# Side chains at the interface of a minibinder and an ARL3-like protein

The target is putative ADP-ribosylation factor-like protein 3 isoform X2, from Aspidochirotida.

Target sequence: MALSWETLAKDIVFNKKTWLALGVASFAGSALYVAYRLHEIAKRQRMLREAPEKRVLVLGLDGAGKSSLLQHMNSGDSASALQPTNGFSVISIQNEGVALNIWEVGGAEGVRSYWENFLQGTELLIFVVDSIDEDRFTVAKEELTKLLADQRLKGVPLVVVANKQDQAGAKQGSEICKALGVEPDWNDRDVYIIETHTSENSASLEEIERLKNMMRTLWPKD

Starting minibinder: DEETREIFELTRQLLRLLREAESEESKEEDEEAKQDLLEGQEFFLRQYQEAKRSGGDGELMEEWRRFFRALKRILRAIIEQGRRELREARRQ

A model of the two together, with the target as the first chain:
Amino acid sequence: MALSWETLAKDIVFNKKTWLALGVASFAGSALYVAYRLHEIAKRQRMLREAPEKRVLVLGLDGAGKSSLLQHMNSGDSASALQPTNGFSVISIQNEGVALNIWEVGGAEGVRSYWENFLQGTELLIFVVDSIDEDRFTVAKEELTKLLADQRLKGVPLVVVANKQDQAGAKQGSEICKALGVEPDWNDRDVYIIETHTSENSASLEEIERLKNMMRTLWPKD
Amino acid sequence: DEETREIFELTRQLLRLLREAESEESKEEDEEAKQDLLEGQEFFLRQYQEAKRSGGDGELMEEWRRFFRALKRILRAIIEQGRRELREARRQ
């Protein structure tokens, strides 16, 4: 143990690539925290003017299609400019009398440790999965399990979005939920499954509307 | 150098945005966020300078350029989003 630890510590300390990656992650994480503070300030100013919004958090591994899903969910109300290339977006949309404040956070490996900074106050978790990326279902399970164990998400409904269903080899939503270790009738949490595709030239409009309607039933109007 | 200067400028813009938005109700949290950003910047730049001082290994410097570009895109995106949100909250 001691010799193995010393060798590992030496490799970590002198591995310039590792230290560089840590510097990037630390800086990016601190910048994301500032973004969170700016959003909260803006949200407070809006709350002094209008009715409360419902907080929705959209997570998933990189490449799952989170930004494209948000663009299609937003297409009916406004032409808000989203920046999907950085994997970071905050939008507000109206969903039949419910104001939604939706956070999308990047899912690259170096950034996932910062997901926990966005959990407080979440009222719905949407976890997006690339249905053809079977090789990473185990990674997605590990990340989702950590999220669902966090006390800040206790009792918060979960929607699993099995995205990219238009591609050959896409796994069914039921297969994906089984691979992730979640079941739709989980006793301590509502779990929902939505199968979609949200490519640039086409989208499952019916399935996107089902997602919107589902969110409406979570928080009934008046 | 030019890349370091760009990071300092983007950090300054982000700090200015937070300072202009901050209120007495959240001053402690906002100061913490500002301090964390400055510390993260310092740690990143220290690693950059150390890598640069060790000589220009082509592979390491190429990886560095990728990280640098990604950080700049992230910082710019955060600044743009923050400006948009604050502008909308104020009802220009």
């Amino acid at each position: 143990m001691a010799l193995s630890w010393e060798t590992l510590a030496k490799d970590i300390v002198f591995n310039k690539k590792t230290w560089l990656a840590l510097g990037v992650a630390s800086f990016a994480g601190s910048a994301l925290y500032v973004a969170y503070r700016l959003h909260e300030i803006a949200k407070r100013q809006r709350m002094l003017r209008e009715a409360p919004e419902k907080r929705v958090l959209v997570l998933g591994l990189d490449g799952a299609g989170k930004s494209s899903l948000l663009q299609h969910m937003n297409s009916g109300d406004s032409a808000s400019a989203l920046q999907p290339t950085n994997g970071f977006s905050v939008i507000s949309i109206q969903n039949e009398g419910v104001a939604l404040n939706i956070w999308e956070v990047g899912g690259a490996e170096g950034v996932r440790s910062y997901w926990e900074n966005f959990l407080q106050g979440t009222e719905l978790l949407i976890f997006v999965v690339d249905s053809i990326d079977e090789d990473r279902f185990t990674v997605a399970k590990e990340e989702l399990t950590k999220l669902l164990a966090d006390q800040r998400l206790k009792g918060v409904p979960l929607v699993v979005v099995a995205n990219k269903q238009d591609q050959a080899g896409a796994k069914q939503g039921s297969e994906i939920c089984k691979a992730l270790g979640v079941e739709p009738d989980w006793n301590d949490r509502d779990v929902y499954i939505i199968e979609t595709h949200t490519s640039e030239n086409s989208a499952s409009l019916e399935e996107i509307e089902r997602l919107k309607n589902m969110m409406r039933t979570l928080w009934p109007k008046d | 150098d030019e890349e370091t200067r760009e990071i300092f400028e983007l950090t300054r813009q982000l700090l200015r945005l937070l300072r202009e938005a901050e209120s007495e109700e959240s001053k402690e949290e906002d100061e913490e966020a500002k301090q964390d950003l400055l510390e993260g910047q310092e740690f990143f730049l220290r690693q950059y300078q150390e890598a640069k001082r060790s000589g220009g290994d082509g592979e390491l410097m190429e990886e560095w350029r990728r990280f640098f570009r990604a950080l700049k895109r992230i910082l710019r995106a955060i600044i743009e989003q923050g400006r948009r949100e604050l502008r909308e909250a104020r009802r220009q």

All structures here are models, and computation, not experiment, decides whether a change strengthens, weakens or maintains binding.

## The helical face and the neighbouring loop

What happens with D36I/L71Q, in binder helices 2 and 3?

Result: The mutant ranks far worse than the parent sequence, the best design so far. In the parent, binder D36 only grazes target S30 and Y33, while L71 rests against target V24, F27 and A28. A polar glutamine probably suits that greasy patch poorly, but the mutant cannot be placed reliably, and either change could be responsible.

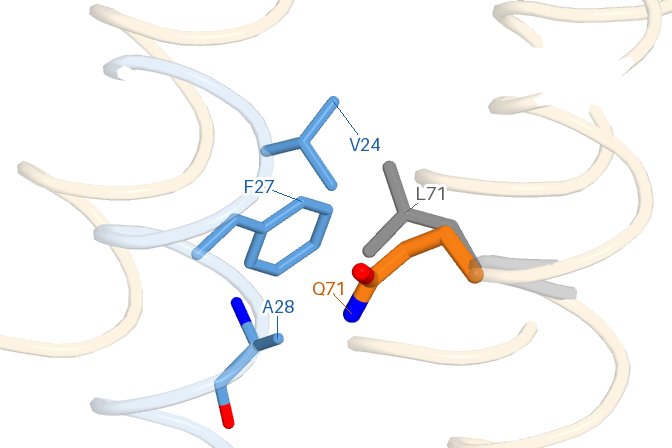
L71Q overlaid on the parent's pose near target V24, F27 and A28, with the old side chain gray, the new one orange and target residues blue. In every panel, a dashed line is a polar contact in that particular model; the text counts only contacts that most of the models share.

How does S26F/D30N fare, in the binder's first loop and helix 2?

Result: The pair is predicted to be harmless, with no gain to carry forward. Binder F26 lies against target I41 and R44, where serine had little reach. N30 gives up the aspartate's salt bridge to target R37, and binder L14 loses target A31 and V34. The gains and losses may cancel.

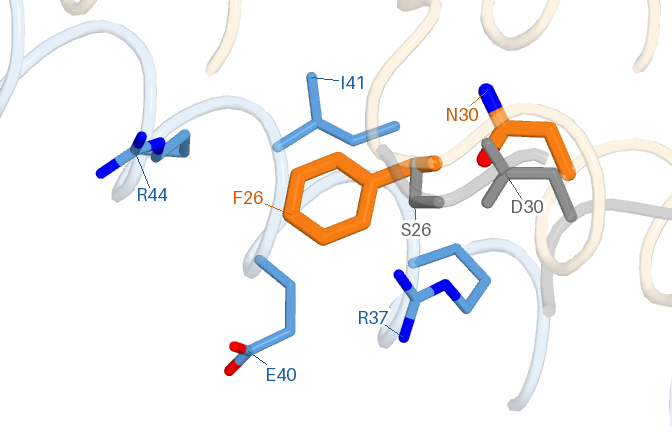
S26F/D30N beside target R37, E40, I41 and R44.

What if the same loop takes E25R/S26T?

Result: This mutant ranks worse and is dropped. Binder E25 forms a salt bridge with target R44 in the parent, whereas S26 only brushes target R37 and I41. Arginine at 25 would set like charges together, a plausible cause, though no dependable pose emerges to confirm it.

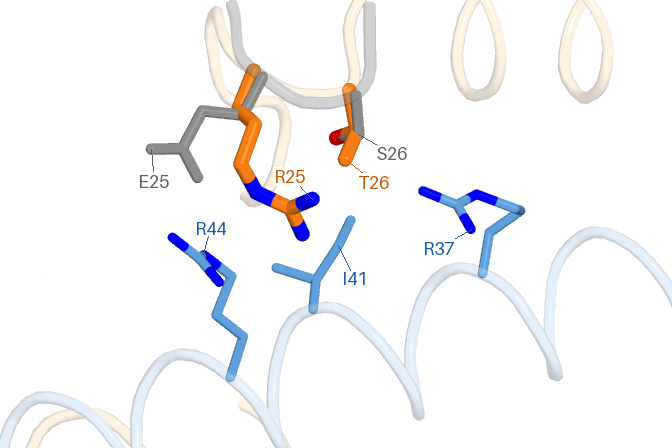
E25R/S26T near target R37, I41 and R44.

## Helix 3 and its partners

Do the conservative changes K34R/I74L, in helices 2 and 3, matter?

Result: They are predicted to be very helpful, and the mutant becomes the parent sequence. Binder L74 settles against target A28, while isoleucine made no lasting contact. Neither lysine nor arginine at 34 engages the target consistently, and binder L14 loses target A31. Leucine's shape and preference for helices may explain the gain, but neither change is tested alone.

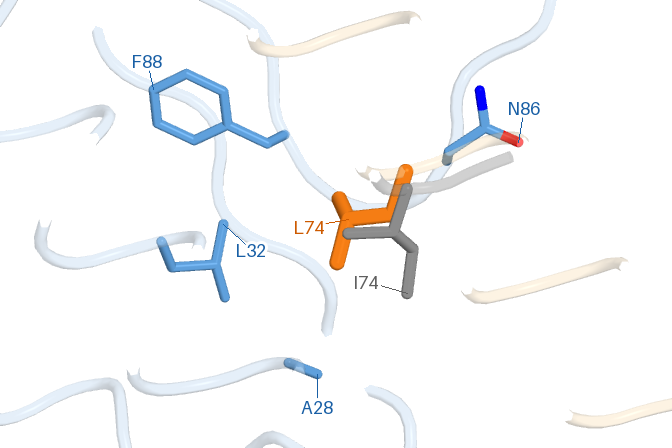
I74L among target A28, L32, N86 and F88.

What do aromatic rings do in E29Y/R73H, again in helices 2 and 3?

Result: The mutant ranks worse, so the parent stays. Binder Y29 leans on target R37 as glutamate did, and H73 loses the arginine's faint touch on target N86. These small differences do not clearly explain the decline.

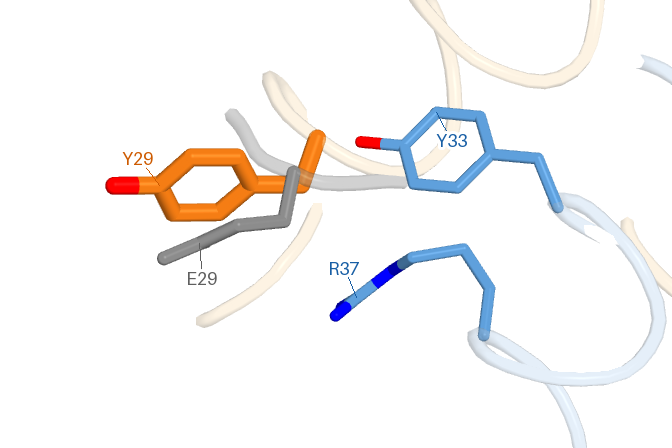
E29Y next to target Y33 and R37.

Is there room for the larger side chains of D30Y/L74F?

Result: The pair is predicted to be very harmful and is discarded, with no trustworthy pose. The parent's D30 pairs with target R37, and its L74 meets target A28. Since the mutant containing D30N tolerates losing that salt bridge, crowding by one or both rings seems likelier than lost charge alone.

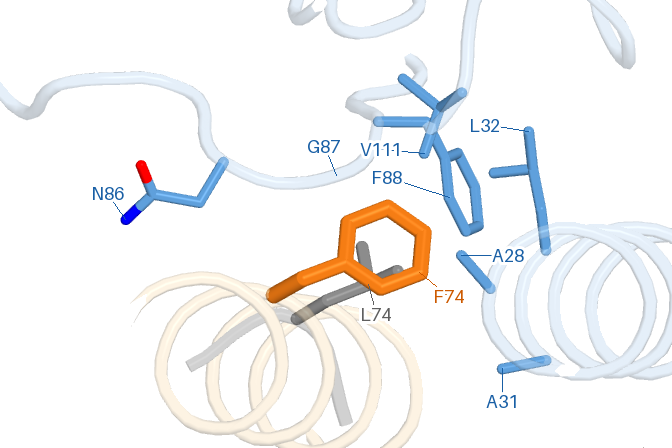
L74F surrounded by target A28, A31, L32, N86 and F88.

What comes of L17A/A89K, which shrinks a side chain in helix 1 and lengthens one in helix 3?

Result: It ranks far worse and is set aside. In the parent, binder L17 touches target L38, while A89 nestles against target A42 and has a backbone hydrogen bond to target R49. Alanine may leave a gap, and lysine may be too long or too positive near the target's arginines. Without a reliable model of the complex, both remain guesses.

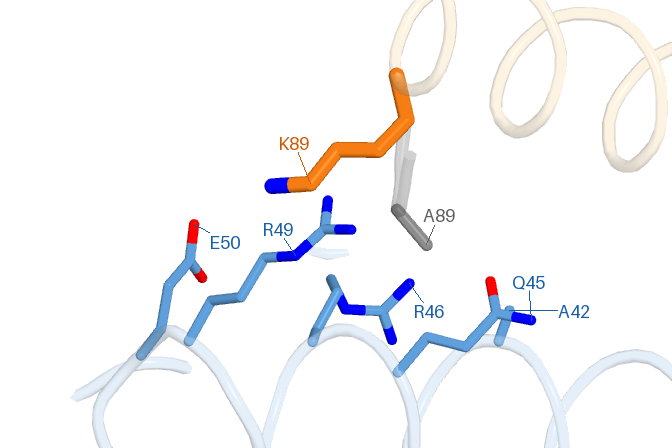
A89K superimposed on the parent's pose near target A42, Q45, R46 and R49.

Within helix 3, what is the effect of E59R/E85D?

Result: The prediction is that it is harmful, and the parent is retained. Binder R59 hardly reaches target K17, with which glutamate formed a salt bridge. The shorter D85 keeps the hydrogen bond and packing with target H39 but loses target V90. Elsewhere, binder L86 leaves target A42 and L14 regains target A31. Charge reversal, shorter reach or both could account for the decline.

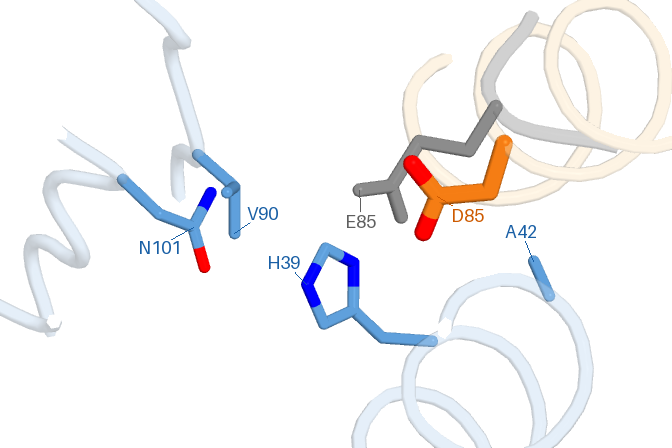
E85D with target H39, A42, V90 and N101.

What about trimming helix 3 and the tail with F67A/R91G?

Result: The mutant ranks better and becomes the parent sequence, with K34R/I74L still in place. Binder F67 lay against target L20 and V24, which alanine scarcely reaches. Position 91 only skims target R49, as either arginine or glycine. The contacts do not explain the gain, although removing the ring might ease crowding, and removing the arginine might ease repulsion.

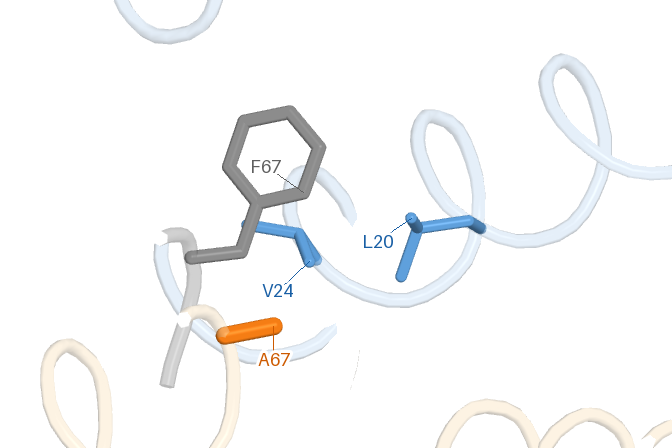
F67A opposite target L20 and V24.

## Along helix 2 and the edges of the interface

How does the binder respond to G40W/L60H, in helices 2 and 3?

Result: Its rank is about the same, and the parent stands. Binder W40 covers target S26, F27 and S30, which glycine hardly met, and H60 keeps the leucine's contact with target K16. Binder A89 gains target Q45, but L75 loses target F27. The tryptophan may be replacing useful packing as much as adding to it.

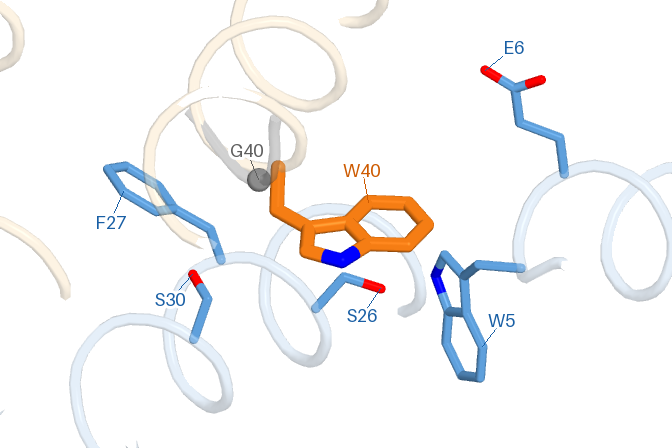
G40W near target W5, S26, F27 and S30, with the old binder overlaid on the new pose.

Does E29D/R84Q, in the same two helices, shift the ranking?

Result: These changes are predicted to be harmless but are not adopted. Binder D29 only grazes target Y33 and R37, where glutamate lay against R37. Position 84 has no persistent partner before or after, and binder E85 loses its packing against target H39. Close contact from position 29 appears dispensable.

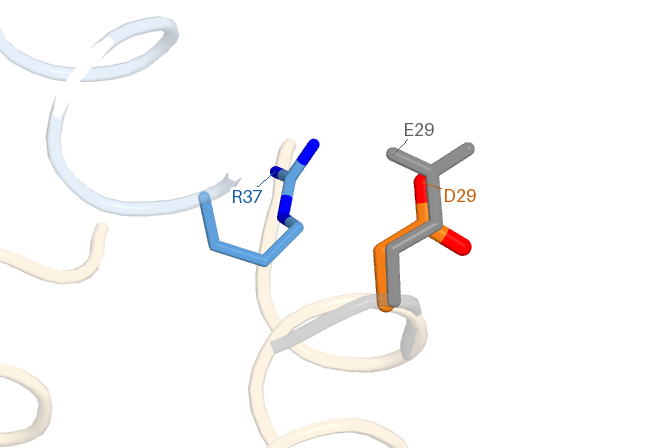
E29D beside target R37, with the old binder superimposed on the new pose.

What follows from F43Y/Q47F, one turn apart in helix 2?

Result: The mutant ranks about level with the parent, which is kept. Binder F43 covered target W19, L22 and G23. Y43 instead touches target L3 and L8 and hydrogen-bonds to the backbone of L3. F47 extends the glutamine's contact with target W19 to L8, L22 and G23. One ring seems to take over the other's job.

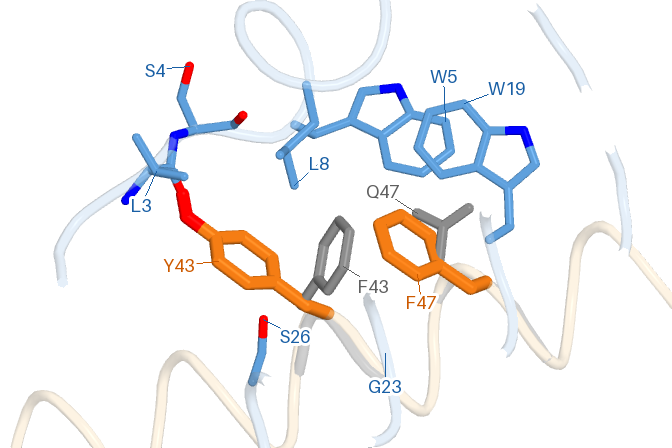
F43Y/Q47F among target L3, L8, W19 and G23, with the old binder overlaid on the new pose.

What of L17V/E85M, in helices 1 and 3?

Result: The pair is predicted to be harmless and leaves the parent in place. Binder V17 still reaches target L38. M85 gives up the hydrogen bond to target H39 but lies against both L38 and H39. Set beside the mutant containing E85D, this hints that length matters more than charge at 85.

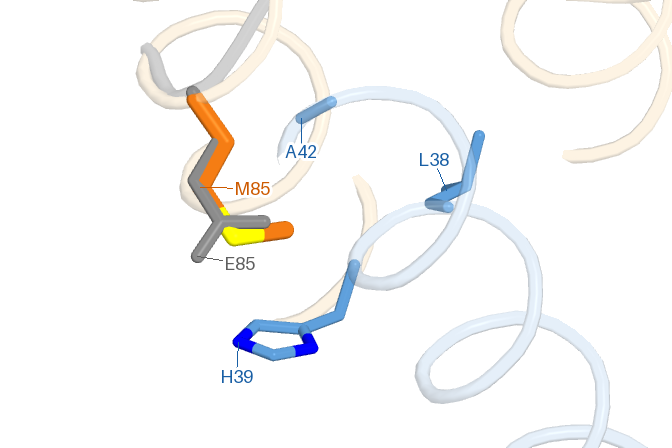
E85M near target L38, H39 and A42, with the old binder placed on the new pose.

Where does E29Q/A33T, early in helix 2, rank?

Result: It ranks about even and is not carried forward. Binder Q29 still rests on target R37, and T33 keeps the alanine's contacts with target Y33 and V34. Binder L74 also picks up target L32. Position 29 apparently needs no negative charge, and 33 accepts a little more bulk.

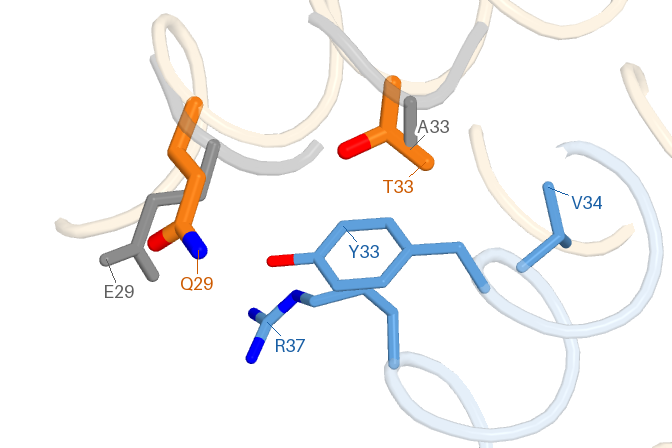
E29Q/A33T facing target Y33, V34 and R37, with the old binder overlaid on the new pose.

How does E25W/A33K do, in the first loop and helix 2?

Result: It is predicted to be harmful, so the parent is unchanged. Binder W25 lies against target I41 and R44 but cannot keep the salt bridge to R44. K33 retains target Y33 and loses V34, while binder E29 parts from target R37. Both mutants that replace E25 rank worse, suggesting its charge is useful, though each carries another change.

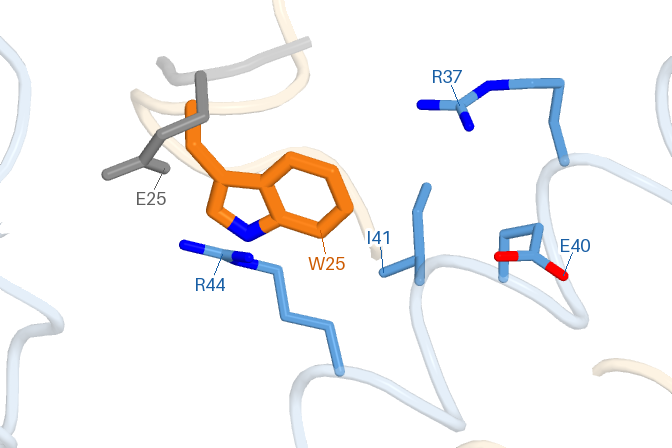
E25W near target R37, E40, I41 and R44, with the old binder superimposed on the new pose.

## What the target wants from a binder

The best design carries K34R/F67A/I74L/R91G and ranks far better than the start, with a confidently predicted interface.

Final sequence: DEETREIFELTRQLLRLLREAESEESKEEDEEARQDLLEGQEFFLRQYQEAKRSGGDGELMEEWRRAFRALKRLLRAIIEQGRRELREARGQ

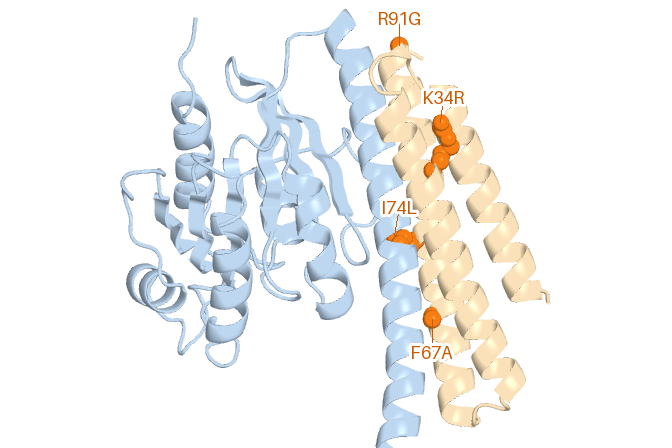
The whole final complex, with the target pale blue, the binder pale orange and side chains that differ from the start as orange spheres.

The predictions favor a hydrophobic face along the target's helical stretch from W19 to A42. Binder I7, L37, Q41, F44, L71 and L75 gather around target F27, though most are never varied. Binder L74 meets target A28, and I78 covers target A31, L32 and A35. Toward one end, binder F43 and W64 meet target W19 and L20, respectively. Toward the other, binder L17 and L18 meet target L38, with valine also tolerated at 17.

At the edges, the models favor acidic partners for basic target residues: binder E25 with R44, D30 with R37, and E63 with K17. The pairing at 30 appears negotiable. Position 85 seems to prefer a long side chain against target H39, while small residues suit 33, 67 and 89.

The predictions argue against a polar residue at 71, rings at 30 or 74, alanine at 17, and positive charge at 25, 33, 59 or 89. Each warning comes from paired changes, so none is established alone. Extra contact is not enough either: the added rings at 26, 40 and 47 touch more of the target without improving predicted binding.